The target was glutaredoxin from Aerococcaceae: MKAILYYSDKCPDTPPFVEALKAQNIDYDSINIMASMKNLKEFLALRDQKEAFLPIKAAHQAGVPVLKWGDQFIFDLEELSDL

The starting binder was a nanobody, numbered sequentially along its chain: QVQLVESGGGLVQPGGSLRLSCAASGRDIGNLNLNWVRQPPGKGLEWVSGILGRNGTRVYADSVEGRFTIIRDNDKKMVYLQMTSLKTEDTAVYYCAKDISSLRRRLQSGGSEGQGTQVTVSS

Predicted structure:
Amino acid sequence: MKAILYYSDKCPDTPPFVEALKAQNIDYDSINIMASMKNLKEFLALRDQKEAFLPIKAAHQAGVPVLKWGDQFIFDLEELSDL
Amino acid sequence: QVQLVESGGGLVQPGGSLRLSCAASGRDIGNLNLNWVRQPPGKGLEWVSGILGRNGTRVYADSVEGRFTIIRDNDKKMVYLQMTSLKTEDTAVYYCAKDISSLRRRLQSGGSEGQGTQVTVSS
């Protein structure tokens, strides 16, 4: 199953997250939530539905960058090194 | 890979206080999202509180806000849950986890991490 990176090209956390993905040779598709309303709405549907985002929403954070791998959501750069 | 072990549970009366501990090992926790999740008797998992690793923002479920405080000590690799004004509905097994989904997987697989810590609030 191929992973999906949801990101914003305006978020300063995105470049180091992408570098970590490349270092781990993880195969993924990218969705820039800023590129279209379709991409934004797709991400918001996940953010509103999935329990992994509960603390993110409580903190009023966007929740990107995030790697979706099946039902798993990976928010932390250091967590990527464990994959 | 981080390992998380809970402790500090016990029997307390309503209105009482208790501090739970979560000991982390295997890696630094300063950038990890860490959460307290509880399972009341006969019920599913309920998210209680979290600390977001990047900026240390602390968040709480409505049911515990104002009564519980999450605390992180990066140097000691510890996360705490300071509970006050305890109610009988706070009775549960309390777990420390990266998120509620990772906890669910851990409990189903019978992993090597801690089995949570029991908090019982009863007169």
């Amino acid at each position: 199953m191929k992973a999906i990176l949801y990101y914003s090209d305006k978020c300063p956390d995105t470049p180091p997250f992408v570098e970590a993905l490349k270092a781990q040779n993880i195969d993924y598709d990218s969705i820039n939530i800023m590129a279209s309303m379709k991409n934004l709405k797709e991400f918001l549907a996940l953010r509103d539905q999935k329990e992994a985002f509960l603390p993110i929403k409580a903190a009023h954070q966007a929740g990107v960058p995030v790697l979706k791998w099946g039902d798993q959501f990976i928010f932390d750069l250091e967590e990527l090194s464990d994959l | 890979q981080v390992q998380l072990v809970e402790s500090g549970g016990g029997l307390v009366q309503p209105g009482g206080s208790l501090r739970l501990s979560c000991a982390a090992s295997g890696r630094d926790i300063g950038n990890l999202n860490l959460n307290w999740v509880r399972q009341p008797p006969g019920k599913g998992l309920e998210w209680v509180s979290g600390i977001l690793g990047r900026n240390g923002t602390r968040v709480y479920a409505d049911s515990v806000e104002g009564r519980f405080t999450i605390i992180r000590d990066n140097d000691k690799k510890m996360v705490y849950l300071q509970m006050t004004s305890l109610k009988t509905e706070d009775t549960a097994v309390y777990y420390c986890a990266k998120d509620i989904s990772s906890l669910r997987r851990r409990l189903q697989s019978g992993g090597s991490e801690g089995q949570g810590t029991q908090v019982t609030v009863s007169s």

All structures were generated by a model, and all effects on binding were predicted from them rather than measured.

Round 1 combined Arg27→Ile and Leu52→Ile in the starting binder, the first template. Arg27 had formed salt bridges with target Glu78 and Asp82, and Leu52 had rested on target Pro55. With these mutations, the binder was predicted to bind far less readily. It could not be placed reliably on the target, and neither mutation could be blamed alone.

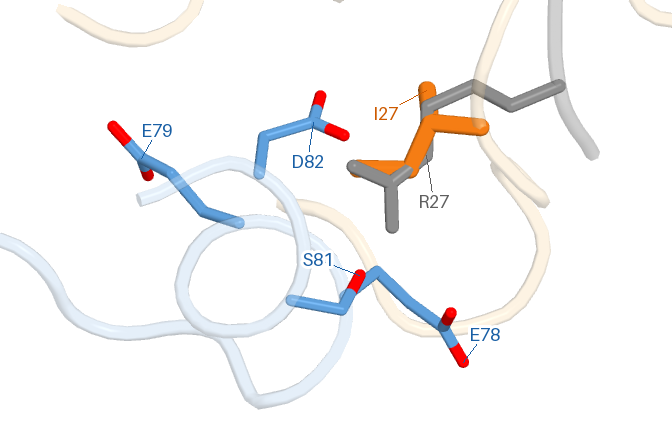
Arg27→Ile near target Glu78 and Asp82, with the old side chain gray, the new one orange and target residues blue. Throughout, dashed lines are the polar contacts of just the one model drawn; only those that persist from model to model count as bonds in the text.

Round 2 tried Ile100→Tyr, where isoleucine had lain against target Glu51. Relative to the template, the predicted interaction was weaker. No dependable pose emerged; perhaps the ring was too bulky for this spot.

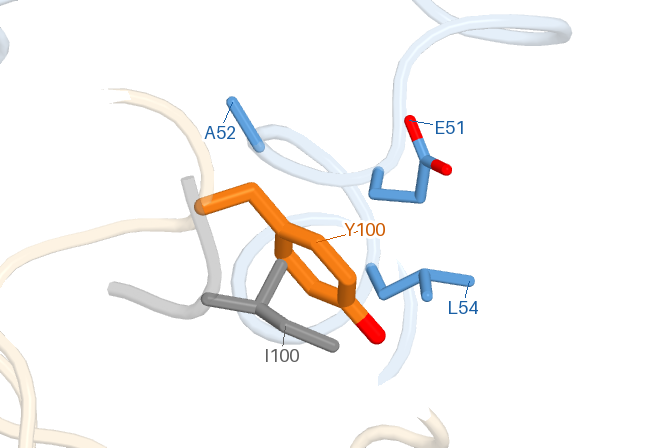
Ile100→Tyr near target Glu51, Ala52 and Leu54.

Round 3 paired Arg54→Tyr with Ile100→Arg. Arg54 had lacked a steady partner, while Ile100 had touched target Glu51. Under these mutations, the modelled interface became much weaker. Arginine beside a glutamate looked reasonable on paper, but there was no trustworthy structure to show whether they paired.

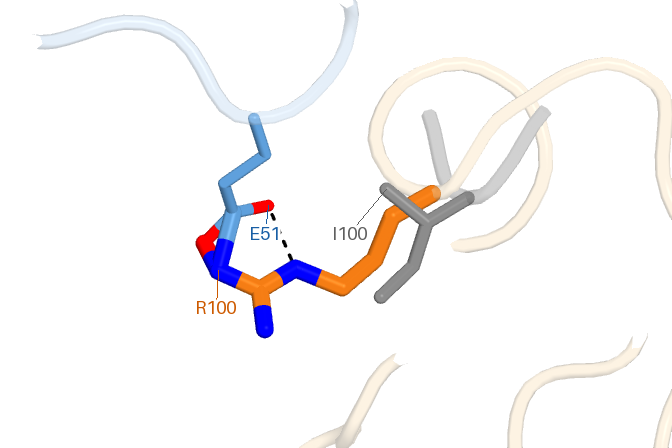
Ile100→Arg near target Glu51.

Round 4 made Leu52→Val, shortening a side chain that had met target Pro55. Of the two, template and variant, neither was predicted to bind better, so the template stayed. Valine still reached Pro55, suggesting that a smaller aliphatic group sufficed against the proline ring.

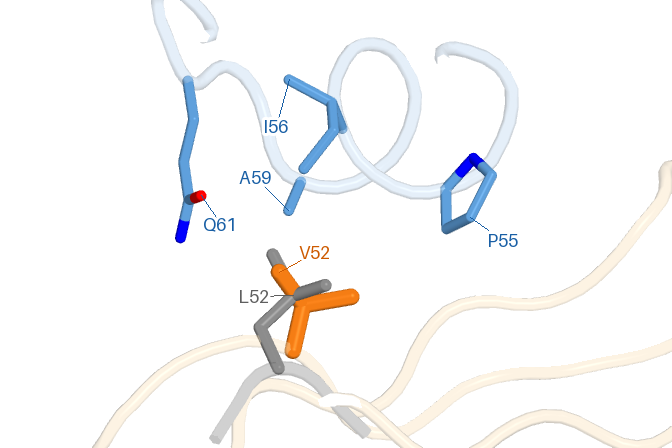
Leu52→Val near target Pro55, Ile56 and Ala59.

Round 5 introduced Lys98→Tyr, where lysine had formed a salt bridge with target Glu79. This left predicted affinity about as it was, and was not kept. Tyrosine lay against Glu79 and hydrogen-bonded to target Asp82, while binder Arg27 gained a hydrogen bond to target Ser81. These gains may have offset the lost bridge and a new like-charge approach of binder Asp99 to Glu79.

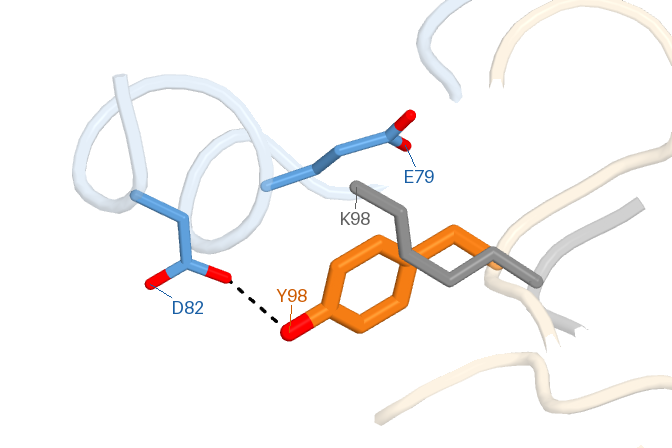
Lys98→Tyr near target Glu79 and Asp82.

Round 6 combined Arg27→Asn and Asn33→His. Arg27 had paired with target Glu78 and Asp82, and the backbone of Asn33 had hydrogen-bonded to target Asp76. So mutated, the binder was expected to bind less readily. Its placement was uncertain, leaving no contacts to explain the decline.

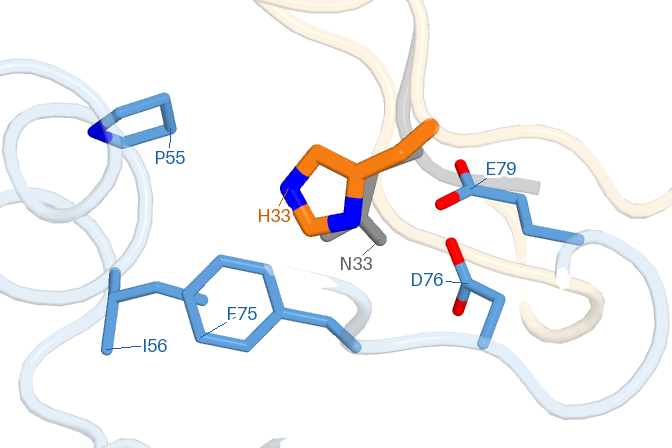
Asn33→His near target Phe75, Asp76 and Glu79.

Round 7 tried Leu52→Trp at the contact with target Pro55. Compared with the template, the computed interaction was far weaker. No convincing pose was found. Since leucine and valine had both fitted, the large indole probably crowded the target helix.

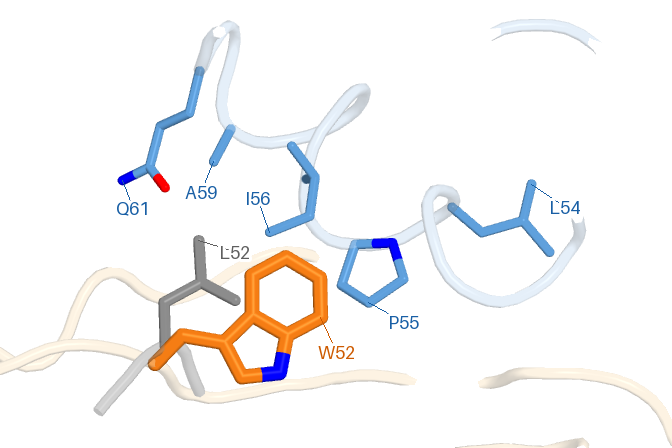
Leu52→Trp, overlaid on the template's pose, near target Pro55, Ile56 and Ala59.

Round 8 made Arg27→Gly and Asn33→Asp, replacing the residues that had engaged target Glu78, Asp82 and Asp76. Under this pair, the predicted interface weakened. The binding geometry was unresolved, but removing a positive charge and adding a negative one plausibly suited this acidic patch poorly.

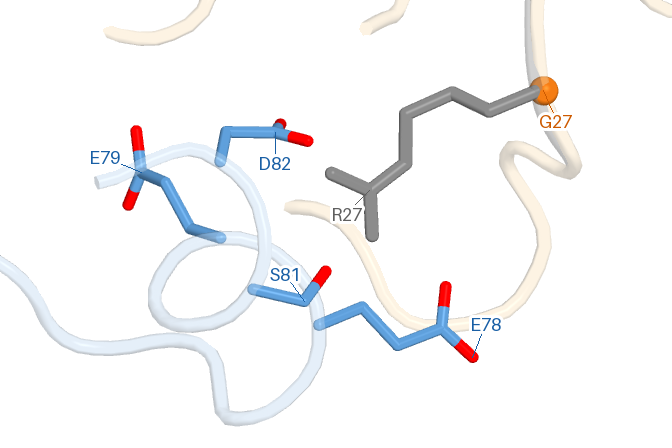
Arg27→Gly, overlaid on the template's pose, near target Glu78 and Asp82.

Round 9 tested Asn55→Thr at a binder position with no lasting target contact. Between template and variant, the prediction favored neither, and the template stood. Threonine also found no steady partner, which probably explained the indifference.

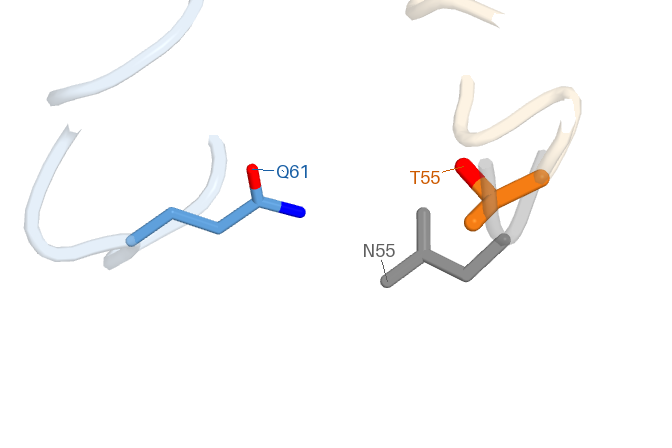
Asn55→Thr near target Gln61.

Round 10 made Arg54→Phe, where arginine had held no consistent contact. The mutation lowered predicted affinity. The variant had no reliable pose, and the contacts offered no explanation, although losing positive charge near an acidic surface may have mattered.

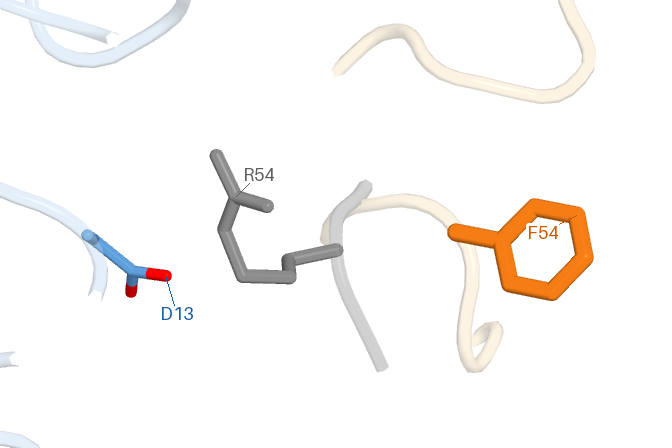
Arg54→Phe near target Asp13.

Round 11 joined Arg27→His with Arg105→Tyr. Arg27 had bridged to target Glu78 and Asp82, and Arg105 had leaned on target Gln72. The binder was predicted to bind about as before, and the pair was set aside. Both new rings only grazed the old partners, while binder Asn33 settled against target Asp76. The Arg27 salt bridges thus appeared dispensable, at least in this combination.

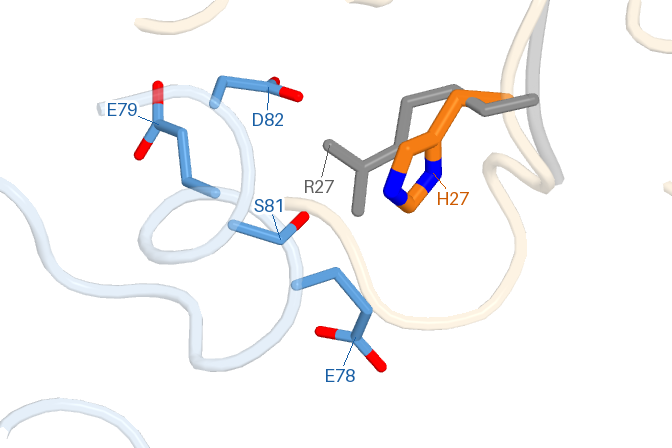
Arg27→His near target Glu78, Ser81 and Asp82.

Round 12 combined Val59→Trp and Arg105→Leu. Val59 had nestled against target Pro55, Ala58 and Ala59, and Arg105 against target Gln72. Relative to the template, the modelled interaction was much weaker. No secure placement emerged. Tryptophan may have been too large for valine's place on the helix, though its effect was not separated from that of leucine.

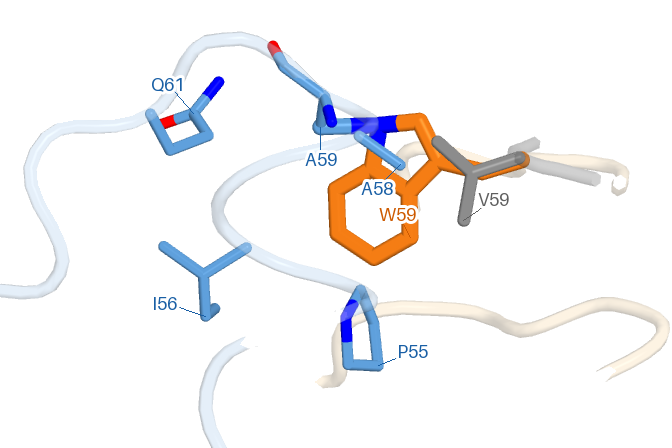
Val59→Trp near target Pro55, Ala58 and Ala59.

Round 13 paired Asp28→Lys with Ile100→Tyr. Asp28 had brushed target Glu78, and Ile100 had rested on target Glu51. With both mutations, the computed interface became weaker. The pose was again doubtful. Tyrosine alone had been unfavorable in round 2, and the charge reversal apparently failed to rescue it.

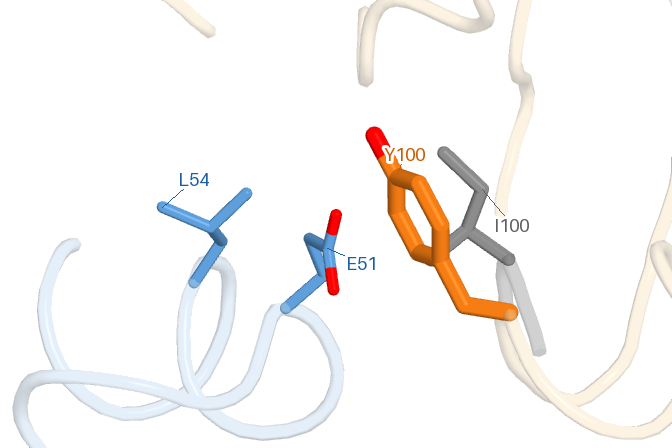
Ile100→Tyr near target Glu51 and Leu54.

Round 14 tried Leu32→Lys, where leucine had sat against target Asp76. Neither template nor variant was the better predicted binder, so leucine stayed. Lysine only skimmed target Asp76 and Glu78, and binder Arg27 and Asn31 lost their hydrogen bonds to Glu78. Merely placing a positive charge near acids seemed insufficient.

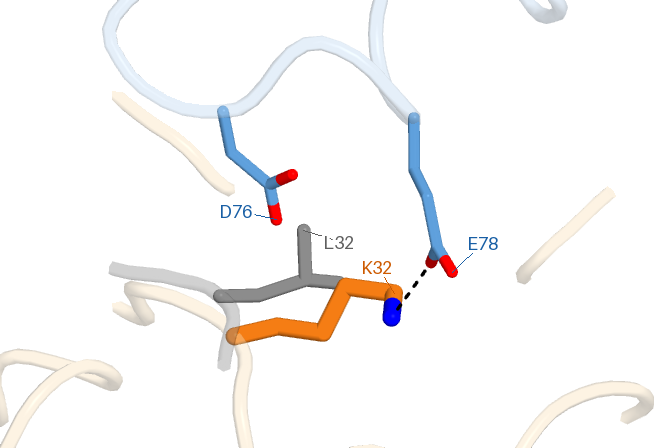
Leu32→Lys near target Asp76 and Glu78.

Round 15 combined Leu52→Val and Ser102→Leu. Leu52 had touched target Pro55, whereas Ser102 had made no steady contact. The pair improved predicted affinity, and this variant became the template. Val52 met target Pro55 and Ile56, and Leu102 lightly touched target Asp71. Binder Arg54 gained a hydrogen bond to the backbone of target Val64, binder Asn35 replaced Trp47 against Pro55, and binder Asn31 traded its hydrogen bond to target Glu78 for contact with Asp76. Because valine alone had been neutral, Leu102 probably contributed, perhaps by shifting how the binder sat.

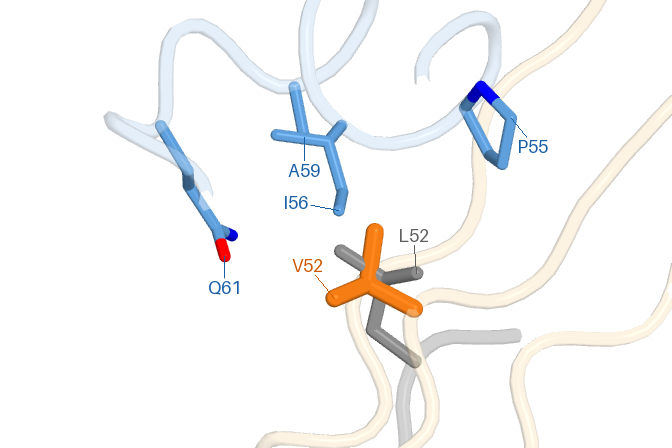
Leu52→Val near target Pro55, Ile56 and Ala59.

Round 16 made Arg58→Gln in the new template, at a position without a stable target partner. Predicted binding remained much as before, and the mutation was dropped. Glutamine likewise made no lasting contact, and the loss of a hydrogen bond from the backbone of binder Gln1 to target Asp82 seemed to cost little.

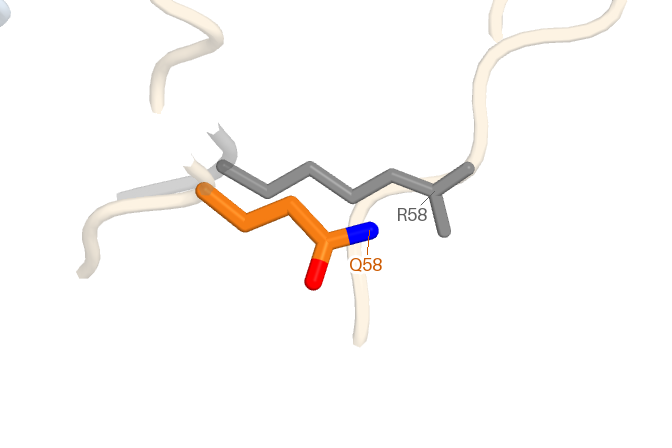
Arg58→Gln, with no target residue close enough to be drawn.

Round 17 introduced Asn31→Gly, removing a side chain that had lain against target Asp76. Relative to the template, the predicted interaction was stronger, and the mutation was kept. Glycine scarcely reached Asp76, but binder Arg54 gained salt bridges to target Asp76 and Glu78, and binder Arg27 came against target Glu79. The binder lost the contacts of Gln1 with target Asp82, Asn35 with target Pro55 and Val52 with target Ile56. Glycine may have supplied the room or flexibility for Arg54 to reach the acids.

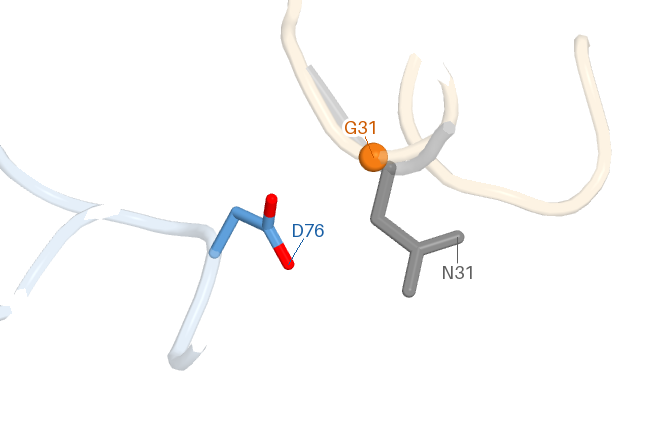
Asn31→Gly near target Asp76.

The best design overall carried Asn31→Gly, Leu52→Val and Ser102→Leu. Its interface was modelled with confidence, and it was predicted to bind far better than the start.

Its sequence was: QVQLVESGGGLVQPGGSLRLSCAASGRDIGGLNLNWVRQPPGKGLEWVSGIVGRNGTRVYADSVEGRFTIIRDNDKKMVYLQMTSLKTEDTAVYYCAKDISLLRRRLQSGGSEGQGTQVTVSS

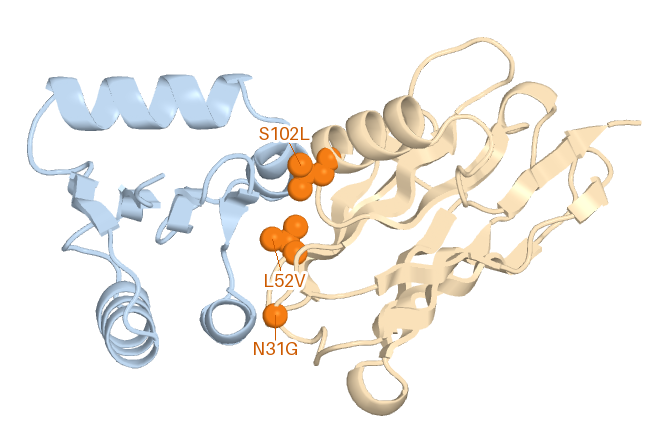
The final complex, with the target pale blue, the binder pale orange and side chains that differ from the start as orange spheres.

Taken together, the predictions favored positive side chains that could actually reach the target's acids. In the final model, binder Arg27 paired with target Asp76 and Asp82, Arg54 with Asp76 and Glu78, Lys98 with Glu79, Arg104 with Glu51, and Arg105 with Asp71. Not every charge appeared essential: the starting binder tolerated tyrosine at 98, and histidine at 27 together with tyrosine at 105. Arg54, however, seemed worth keeping even before it showed a steady contact. Glycine was preferred to asparagine at binder position 31, and leucine was favored at 102 alongside Val52.

Along the target helix from Glu51 to Ala59, the predictions favored modest aliphatic side chains: binder Val52 and Val59 against target Pro55 and Ala59, and binder Ile100 against target Glu51. The binder's original Trp47 covered target Leu54 and Pro55, but every variant with a new aromatic ring at 52, 59 or 100 fared worse, although 59 was changed only in a pair. The predictions therefore argued against adding bulk at those positions, against aromatic replacements for Arg54 and, more tentatively, against changing binder positions 27 and 33 together.